Fitting a nanobody to a DUF5615 domain-containing protein

This site on a bacterial DUF5615 domain-containing protein mixes acidic side chains, arginines and a small hydrophobic patch. A binder has to cover the nonpolar surface while compensating any charged groups it takes out of water. All structures and binding outcomes here are computed, not measured.

Target sequence: MKIRFQADADLRRPIVTGLKRRESAIDFRTAQEAGLAGLDDLMVLGIAADEERLLVSHDVNTMPEHFARFIETRTSAGVILISQQLSYRDAIEGLLRVWITTEAEDWRNILSFLPR

Starting nanobody: QVQLQESGGGLVQAGGSLRLSCAASGSLSNVLRMGWYRQAPGKQRELVAAIGKSGMLVYANSVKGRFTISRDNAANTVYLQMNSLKPEDTAVYYCNVLKGRSYYPDTDYWGQGTQVTVSS

Folding the sequences together gives this model.
């Protein structure tokens, strides 16, 4: 199955729009579409898990702990963390490579950073 | 196709209560989330409450403890019980169903909206 992405509320919008422009077949749900603003990390992880979406977030500092706790009781479709320091171009290229070279099933209960 | 019929909106005094209902009909396979969004004039639409397919309940921080979402699966109906209403809750409330599709993007279905007005 192809990866389906969910943008966290803190993910910079050009990453989402730029990736979809590079490959229109990519399913990337925005934080606005999912209503994620103001929700805590455990709720965001739950929404992404229910919808079988890989969460993409800039929350490199707190998400790893919340993710570890979340997967003790629930299955996640995965998380990719991207530093705010990474350029839009490098973030887009990294996500595109992930989408092309991996499957959604490869990300079950996996958290990874970009760049890896 | 999913059709949504909302009811229960209206004018109420601050501190009062309203119950919104949304009856869903049509093709209801693979529903990922059901819930309520609201939009006040000049503001972006925001999530109020939702029930995910896992049964997980989600509430906006501004309504926690005052609003309760529930579902009657036999009737394909979702409810929003709104207690301790404040003028800040004044908005158009929209029912939303998110439906998954194999090999296609998920589809959001929206009701027509129901006005909730809370007077001080």
């Amino acid at each position: 199955m192809k990866i389906r992405f969910q943008a966290d509320a803190d993910l910079r919008r050009p990453i989402v729009t730029g990736l979809k422009r590079r490959e229109s077949a990519i399913d990337f749900r925005t934080a606005q579409e999912a209503g994620l603003a103001g929700l805590d990390d455990l709720m965001v992880l739950g929404i992404a898990a229910d919808e079988e979406r890989l969460l993409v977030s800039h929350d490199v500092n707190t998400m790893p702990e919340h993710f570890a706790r979340f997967i003790e009781t629930r299955t996640s479709a995965g998380v990719i963390l991207i530093s705010q320091q990474l350029s839009y171009r490098d973030a887009i290229e990294g996500l595109l490579r992930v989408w092309i070279t991996t499957e959604a099933e490869d990300w079950r209960n996996i958290l990874s950073f970009l760049p890896r | 196709q999913v059709q949504l019929q909302e009811s229960g909106g209206g004018l109420v005094q601050a501190g009062g209560s309203l119950r919104l209902s949304c009856a869903a009909s049509g093709s209801l396979s693979n529903v990922l989330r059901m819930g309520w969004y609201r939009q006040a004039p000049g503001k972006q639409r925001e999530l109020v409450a939702a029930i995910g397919k896992s049964g997980m309940l989600v509430y906006a921080n501004s309504v926690k403890g005052r609003f309760t979402i529930s579902r009657d699966n036999a009737a394909n109906t979702v409810y929003l019980q709104m207690n301790s209403l404040k003028p800040e809750d004044t908005a158009v409330y929209y029912c939303n169903v998110l439906k998954g599709r194999s090999y296609y993007p998920d589809t959001d279905y929206w009701g027509q909206g129901t006005q909730v007005t809370v007077s001080s």

Numbering is sequential along each chain. Each design edits the parent sequence, meaning the best nanobody so far.

Is L32Y/Y59W a gain, a loss or neutral for binding? It is a large predicted loss. In the parent, CDR1 residue L32 rests against target E51, and CDR2 residue Y59 grazes target L39 and M43. The edited binder has no reliable placement. Extra bulk may be responsible, but this design cannot show at which position.

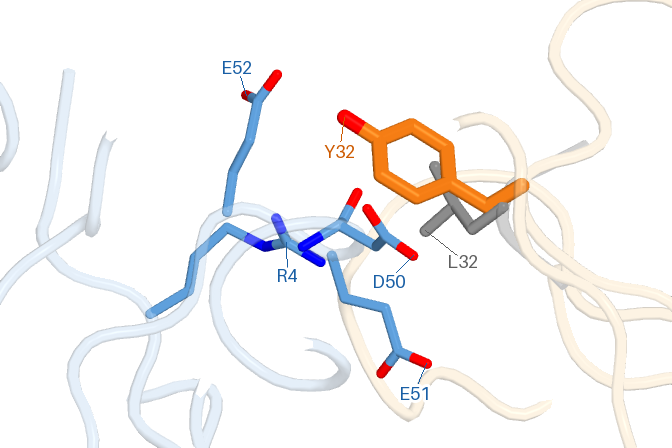
L32Y is overlaid on the parent's pose near target R4, D50, E51 and E52, with the old side chain gray, the new one orange and target residues blue. Each close-up shows one of several predicted models, with close polar atoms joined by dashes; the text goes by what most predictions agree on, which may be fewer bonds.

How does T107I change affinity? It is predicted to raise it, and the edit is carried forward. Neither threonine nor isoleucine at this CDR3 position touches the target consistently, so the contacts do not explain the gain.

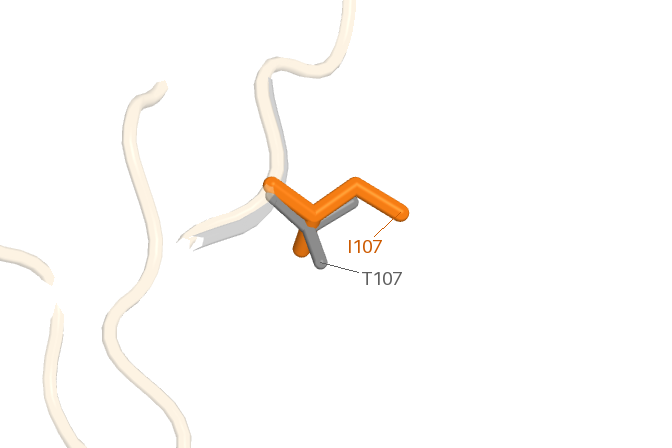
T107I is shown with no target residue close enough to draw.

Would I regret ordering R33Y/L98R? Probably, since predicted binding is far worse. R33 in CDR1 forms a salt bridge with target E51 and a hydrogen bond to the backbone of target A34, while L98 in CDR3 lies against target R29 and E51. With both replaced, no convincing complex emerges. Losing the salt bridge or adding positive charge beside target R29 could each contribute.

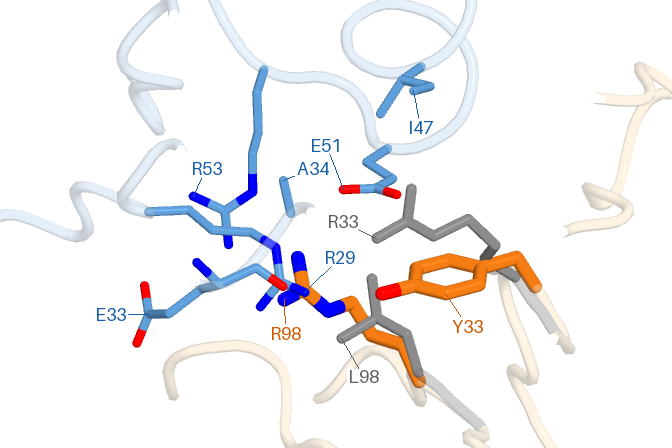
R33Y/L98R is overlaid on the parent's pose near target R29, A34, E51 and R53.

Is G52L/Y59W an improvement over the parent sequence? Yes, modelled binding improves, and both CDR2 edits are kept. G52 only brushes target D50, whereas leucine nestles against target G46, I47 and D50. Tryptophan turns the glancing contact of Y59 into packing against target M43, and neighboring contacts shift. Better burial of this helical surface is a plausible cause, though neither edit can be credited alone. Since W59 is accommodated here, suspicion for the earlier loss leans toward L32Y.

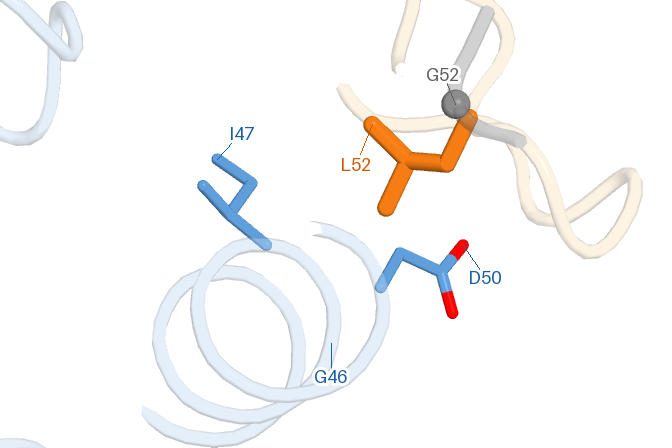
G52L is shown with target G46, I47 and D50.

Does P105T/D108Q weaken or strengthen binding? It weakens it greatly in the prediction. In CDR3, P105 skims target D27, while threonine makes no lasting contact. D108 forms a salt bridge with target R29, while neutral glutamine merely grazes target E33. Framework Y37 also loses its hydrogen bond to the backbone of target E33. The missing charge pair is a likely cause, but the two edits are not separated.

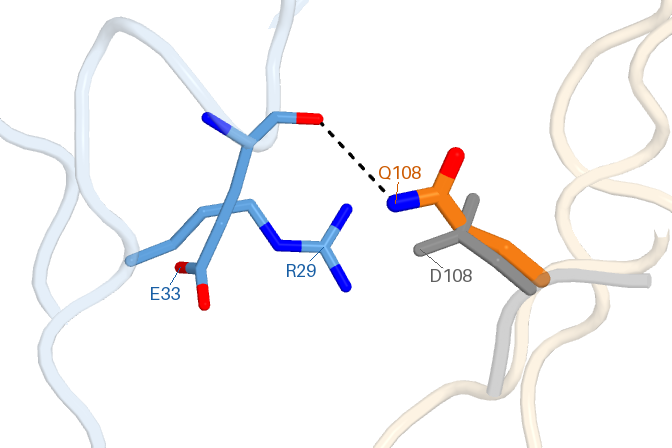
D108Q is shown with target R29 and E33.

At a best estimate, does S54T strengthen, weaken or preserve binding? It sharply weakens computed binding. S54 in CDR2 hydrogen-bonds to target D50 and R74. Threonine keeps the D50 bonds and presses against that residue, but drops the R74 bond, and binder M56 loses contact with target M43. The added methyl group may crowd a snug polar site.

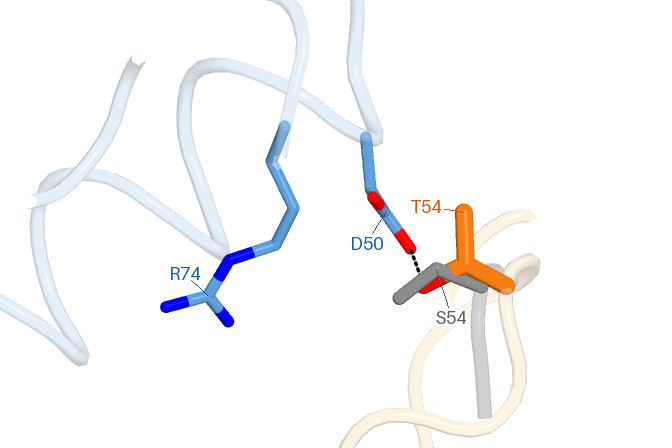
S54T is shown with target D50 and R74.

Does Y103G count as a gain, a loss or neutral? It is a predicted gain in binding and joins the parent sequence. This CDR3 position has no persistent target contact before or after. Glycine might let the loop adopt a more favorable shape, but the contacts offer no explanation.

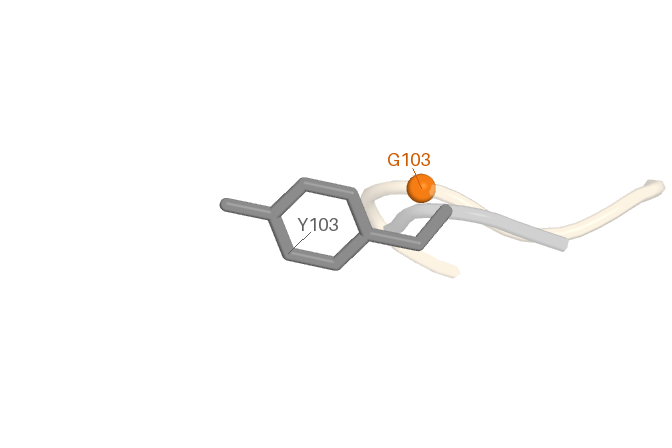
Y103G is shown with no target residue near enough to draw.

What does R33Y alone do to affinity? It is expected to lower it drastically. Arginine lies against target A34, bonds to its backbone and pairs with target E51. With tyrosine, the binder finds no dependable pose, perhaps because a rigid, neutral ring cannot replace a flexible cation. This edit could be enough to account for the R33Y/L98R result, leaving the effect of L98R unknown.

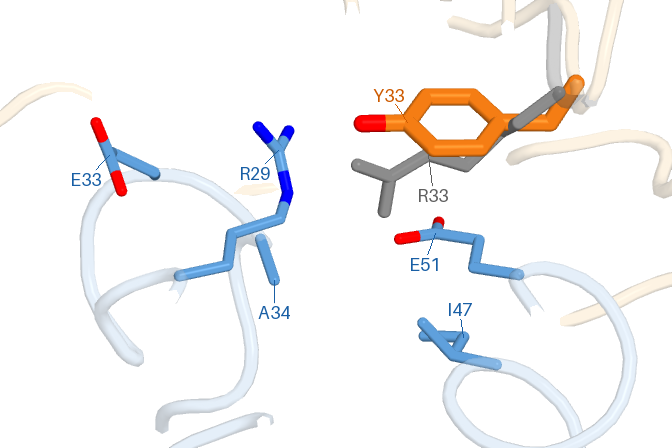
R33Y is overlaid on the parent's pose near target R29, A34 and E51.

Is S54H an edit I would regret? Probably, as modelled binding falls steeply. Serine holds target D50 through both backbone and side-chain hydrogen bonds, whereas the histidine design cannot be placed with confidence. Together with S54T, this suggests there is little room here. The current parent lacks the bond to target R74, which makes size the more persuasive explanation for both losses.

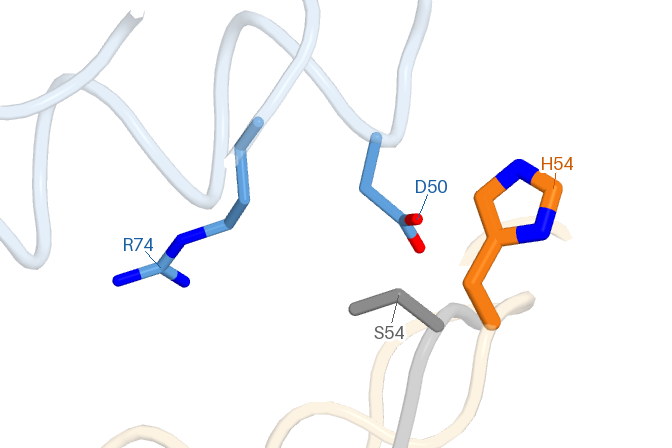
S54H is shown with target D50 and R74.

Does R33P/D108P improve on the parent sequence? No, it is a long step backward in predicted binding. The salt bridges to target E51 and R29 both vanish, and the binder sits differently. P33 has no stable target contact, and P108 lies against the target's D106 and W107. Proline removes each charge and also restricts the backbone, and either effect could matter.

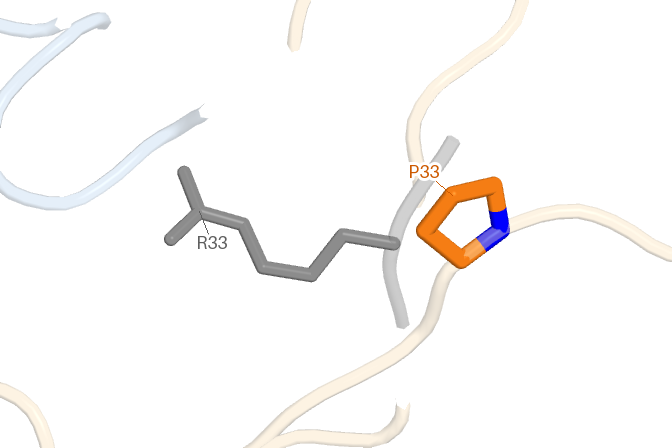
R33P is shown with the parent overlaid on the new pose and no target residue close enough to draw.

Does R33T weaken or strengthen binding? Neither, as predicted binding holds about steady, and the parent is retained. The pose changes, however. In place of arginine's contacts with target A34 and E51, threonine touches target T101 and T102 and hydrogen-bonds to the T101 backbone. The tie therefore does not show that threonine can do arginine's job at the original site.

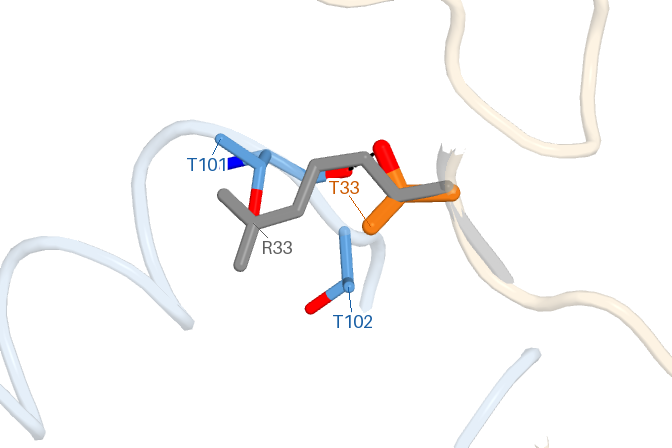
R33T is shown near target T101 and T102, with the parent overlaid on the new pose.

What is the best estimate for R33K: stronger, weaker or preserved binding? Binding is preserved in the prediction, and R33 stays in the parent. Lysine keeps the salt bridge with target E51 and, like arginine, sits near the positive target R29. It gives up the contacts with target A34, which binder Y37 picks up. Positive charge seems to be the main requirement in this pose.

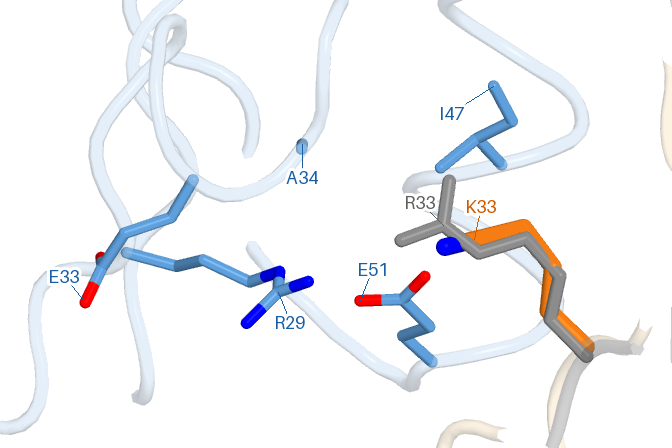
R33K is shown with target R29, A34 and E51.

Should R33F be labelled a gain, a loss or neutral? It is a large loss in computed binding. Phenylalanine's side chain can offer neither arginine's salt bridge to target E51 nor its hydrogen bond to target A34, and no trustworthy pose results. The match with R33Y suggests that aromatic rings suit this spot poorly, with or without a hydroxyl.

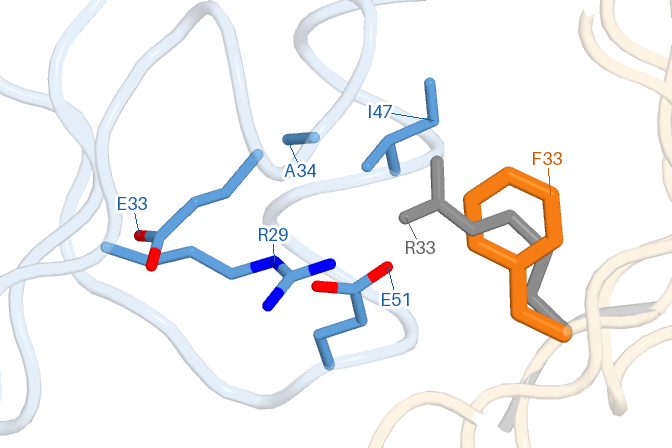
R33F is overlaid on the parent's pose near target R29, A34 and E51.

How does K53A affect affinity? It is predicted to lower it. K53 in CDR2 leans on target D50 and also hydrogen-bonds to it through the backbone. Alanine keeps the bond but loses the packing, which suggests that lysine's long side chain is useful. The starting design's salt bridge from K53 to target E52 is already absent in this parent.

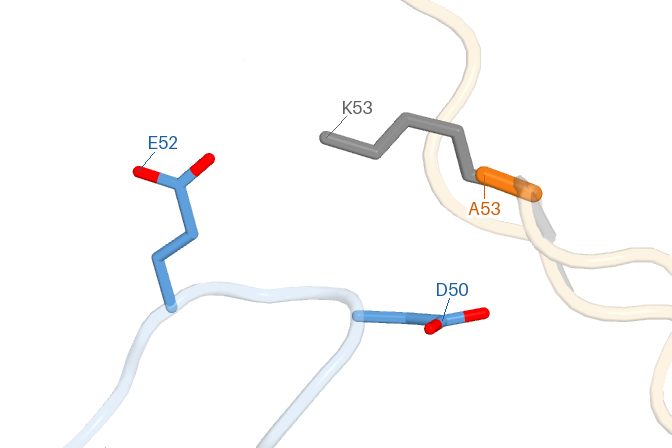
K53A is shown with target D50 and E52.

Would ordering L98Y be cause for regret? Not really, since expected binding is about the same, though the edit is not carried forward. Like leucine, tyrosine lies against target R29 and E51. It adds a hydrogen bond to target R53, and binder D106 no longer sits close to the like-charged target E51. These attractive changes bring no clear net benefit.

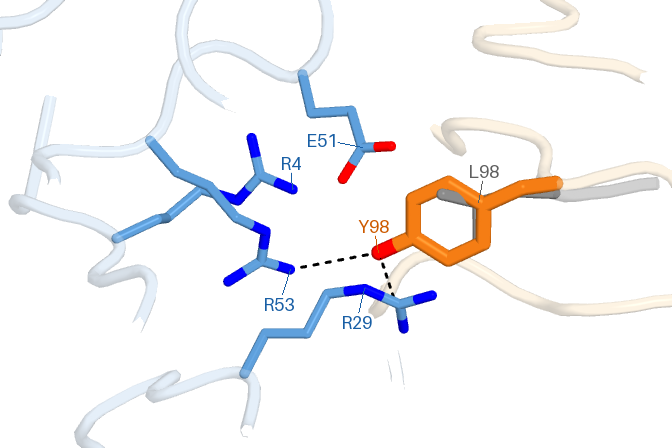
L98Y is shown with target R4, R29, E51 and R53.

Is K53H an improvement over the parent sequence? No, predicted binding is much worse. Histidine keeps the backbone hydrogen bond to target D50 but loses lysine's packing there, and binder L32 comes away from target E51. This wider disturbance may be why the ring costs more than alanine does.

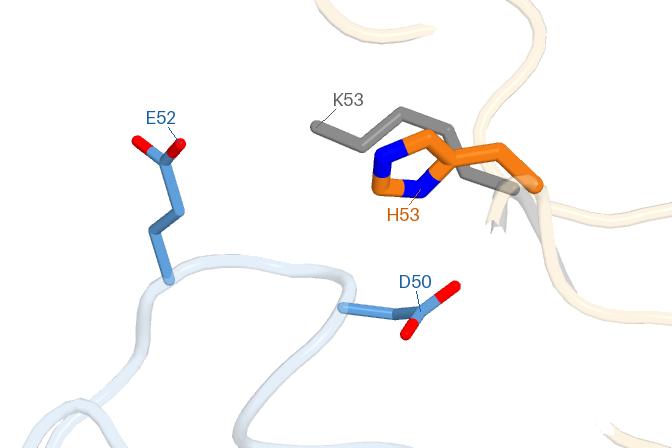
K53H is shown with target D50 and E52.

The best design overall carries G52L/Y59W/Y103G/T107I. It is predicted to bind far better than the starting nanobody, with a confidently modelled interface.

Final sequence: QVQLQESGGGLVQAGGSLRLSCAASGSLSNVLRMGWYRQAPGKQRELVAAILKSGMLVWANSVKGRFTISRDNAANTVYLQMNSLKPEDTAVYYCNVLKGRSGYPDIDYWGQGTQVTVSS

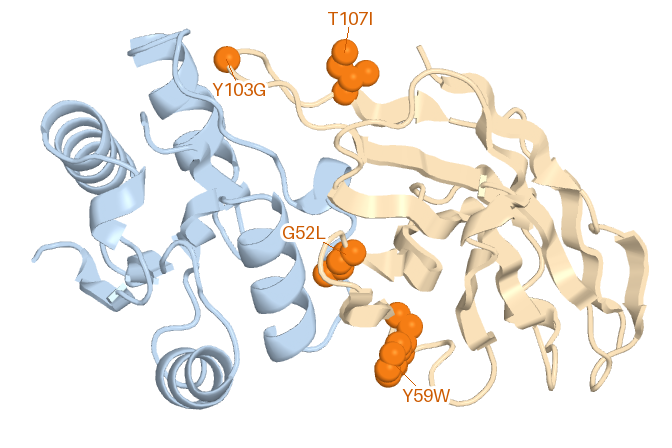
The whole final complex shows the target in pale blue, the binder in pale orange and the side chains that differ from the start as orange spheres.

For this target, the predictions favor matched charges alongside hydrophobic packing. In this pose, binder position 33 needs arginine or lysine facing target E51. Binder D108 pairs with target R29, and binder D106 with target R4 and R53, although neither aspartate is tested alone. L52 and W59, favored as a pair, join binder M56 and V58 over target M43, G46 and I47. Framework Y37, L47 and N61 extend the interface.

Beside target D50, the predictions prefer a long lysine at binder position 53 and a small serine at 54, while position 98 accepts leucine or tyrosine. Binder G103 and I107 help without steady target contact. The edits to avoid are aromatic rings at 33, alanine or histidine at 53, larger side chains at 54 and, on evidence from paired edits only, tyrosine at 32 or removal of the charge at 108.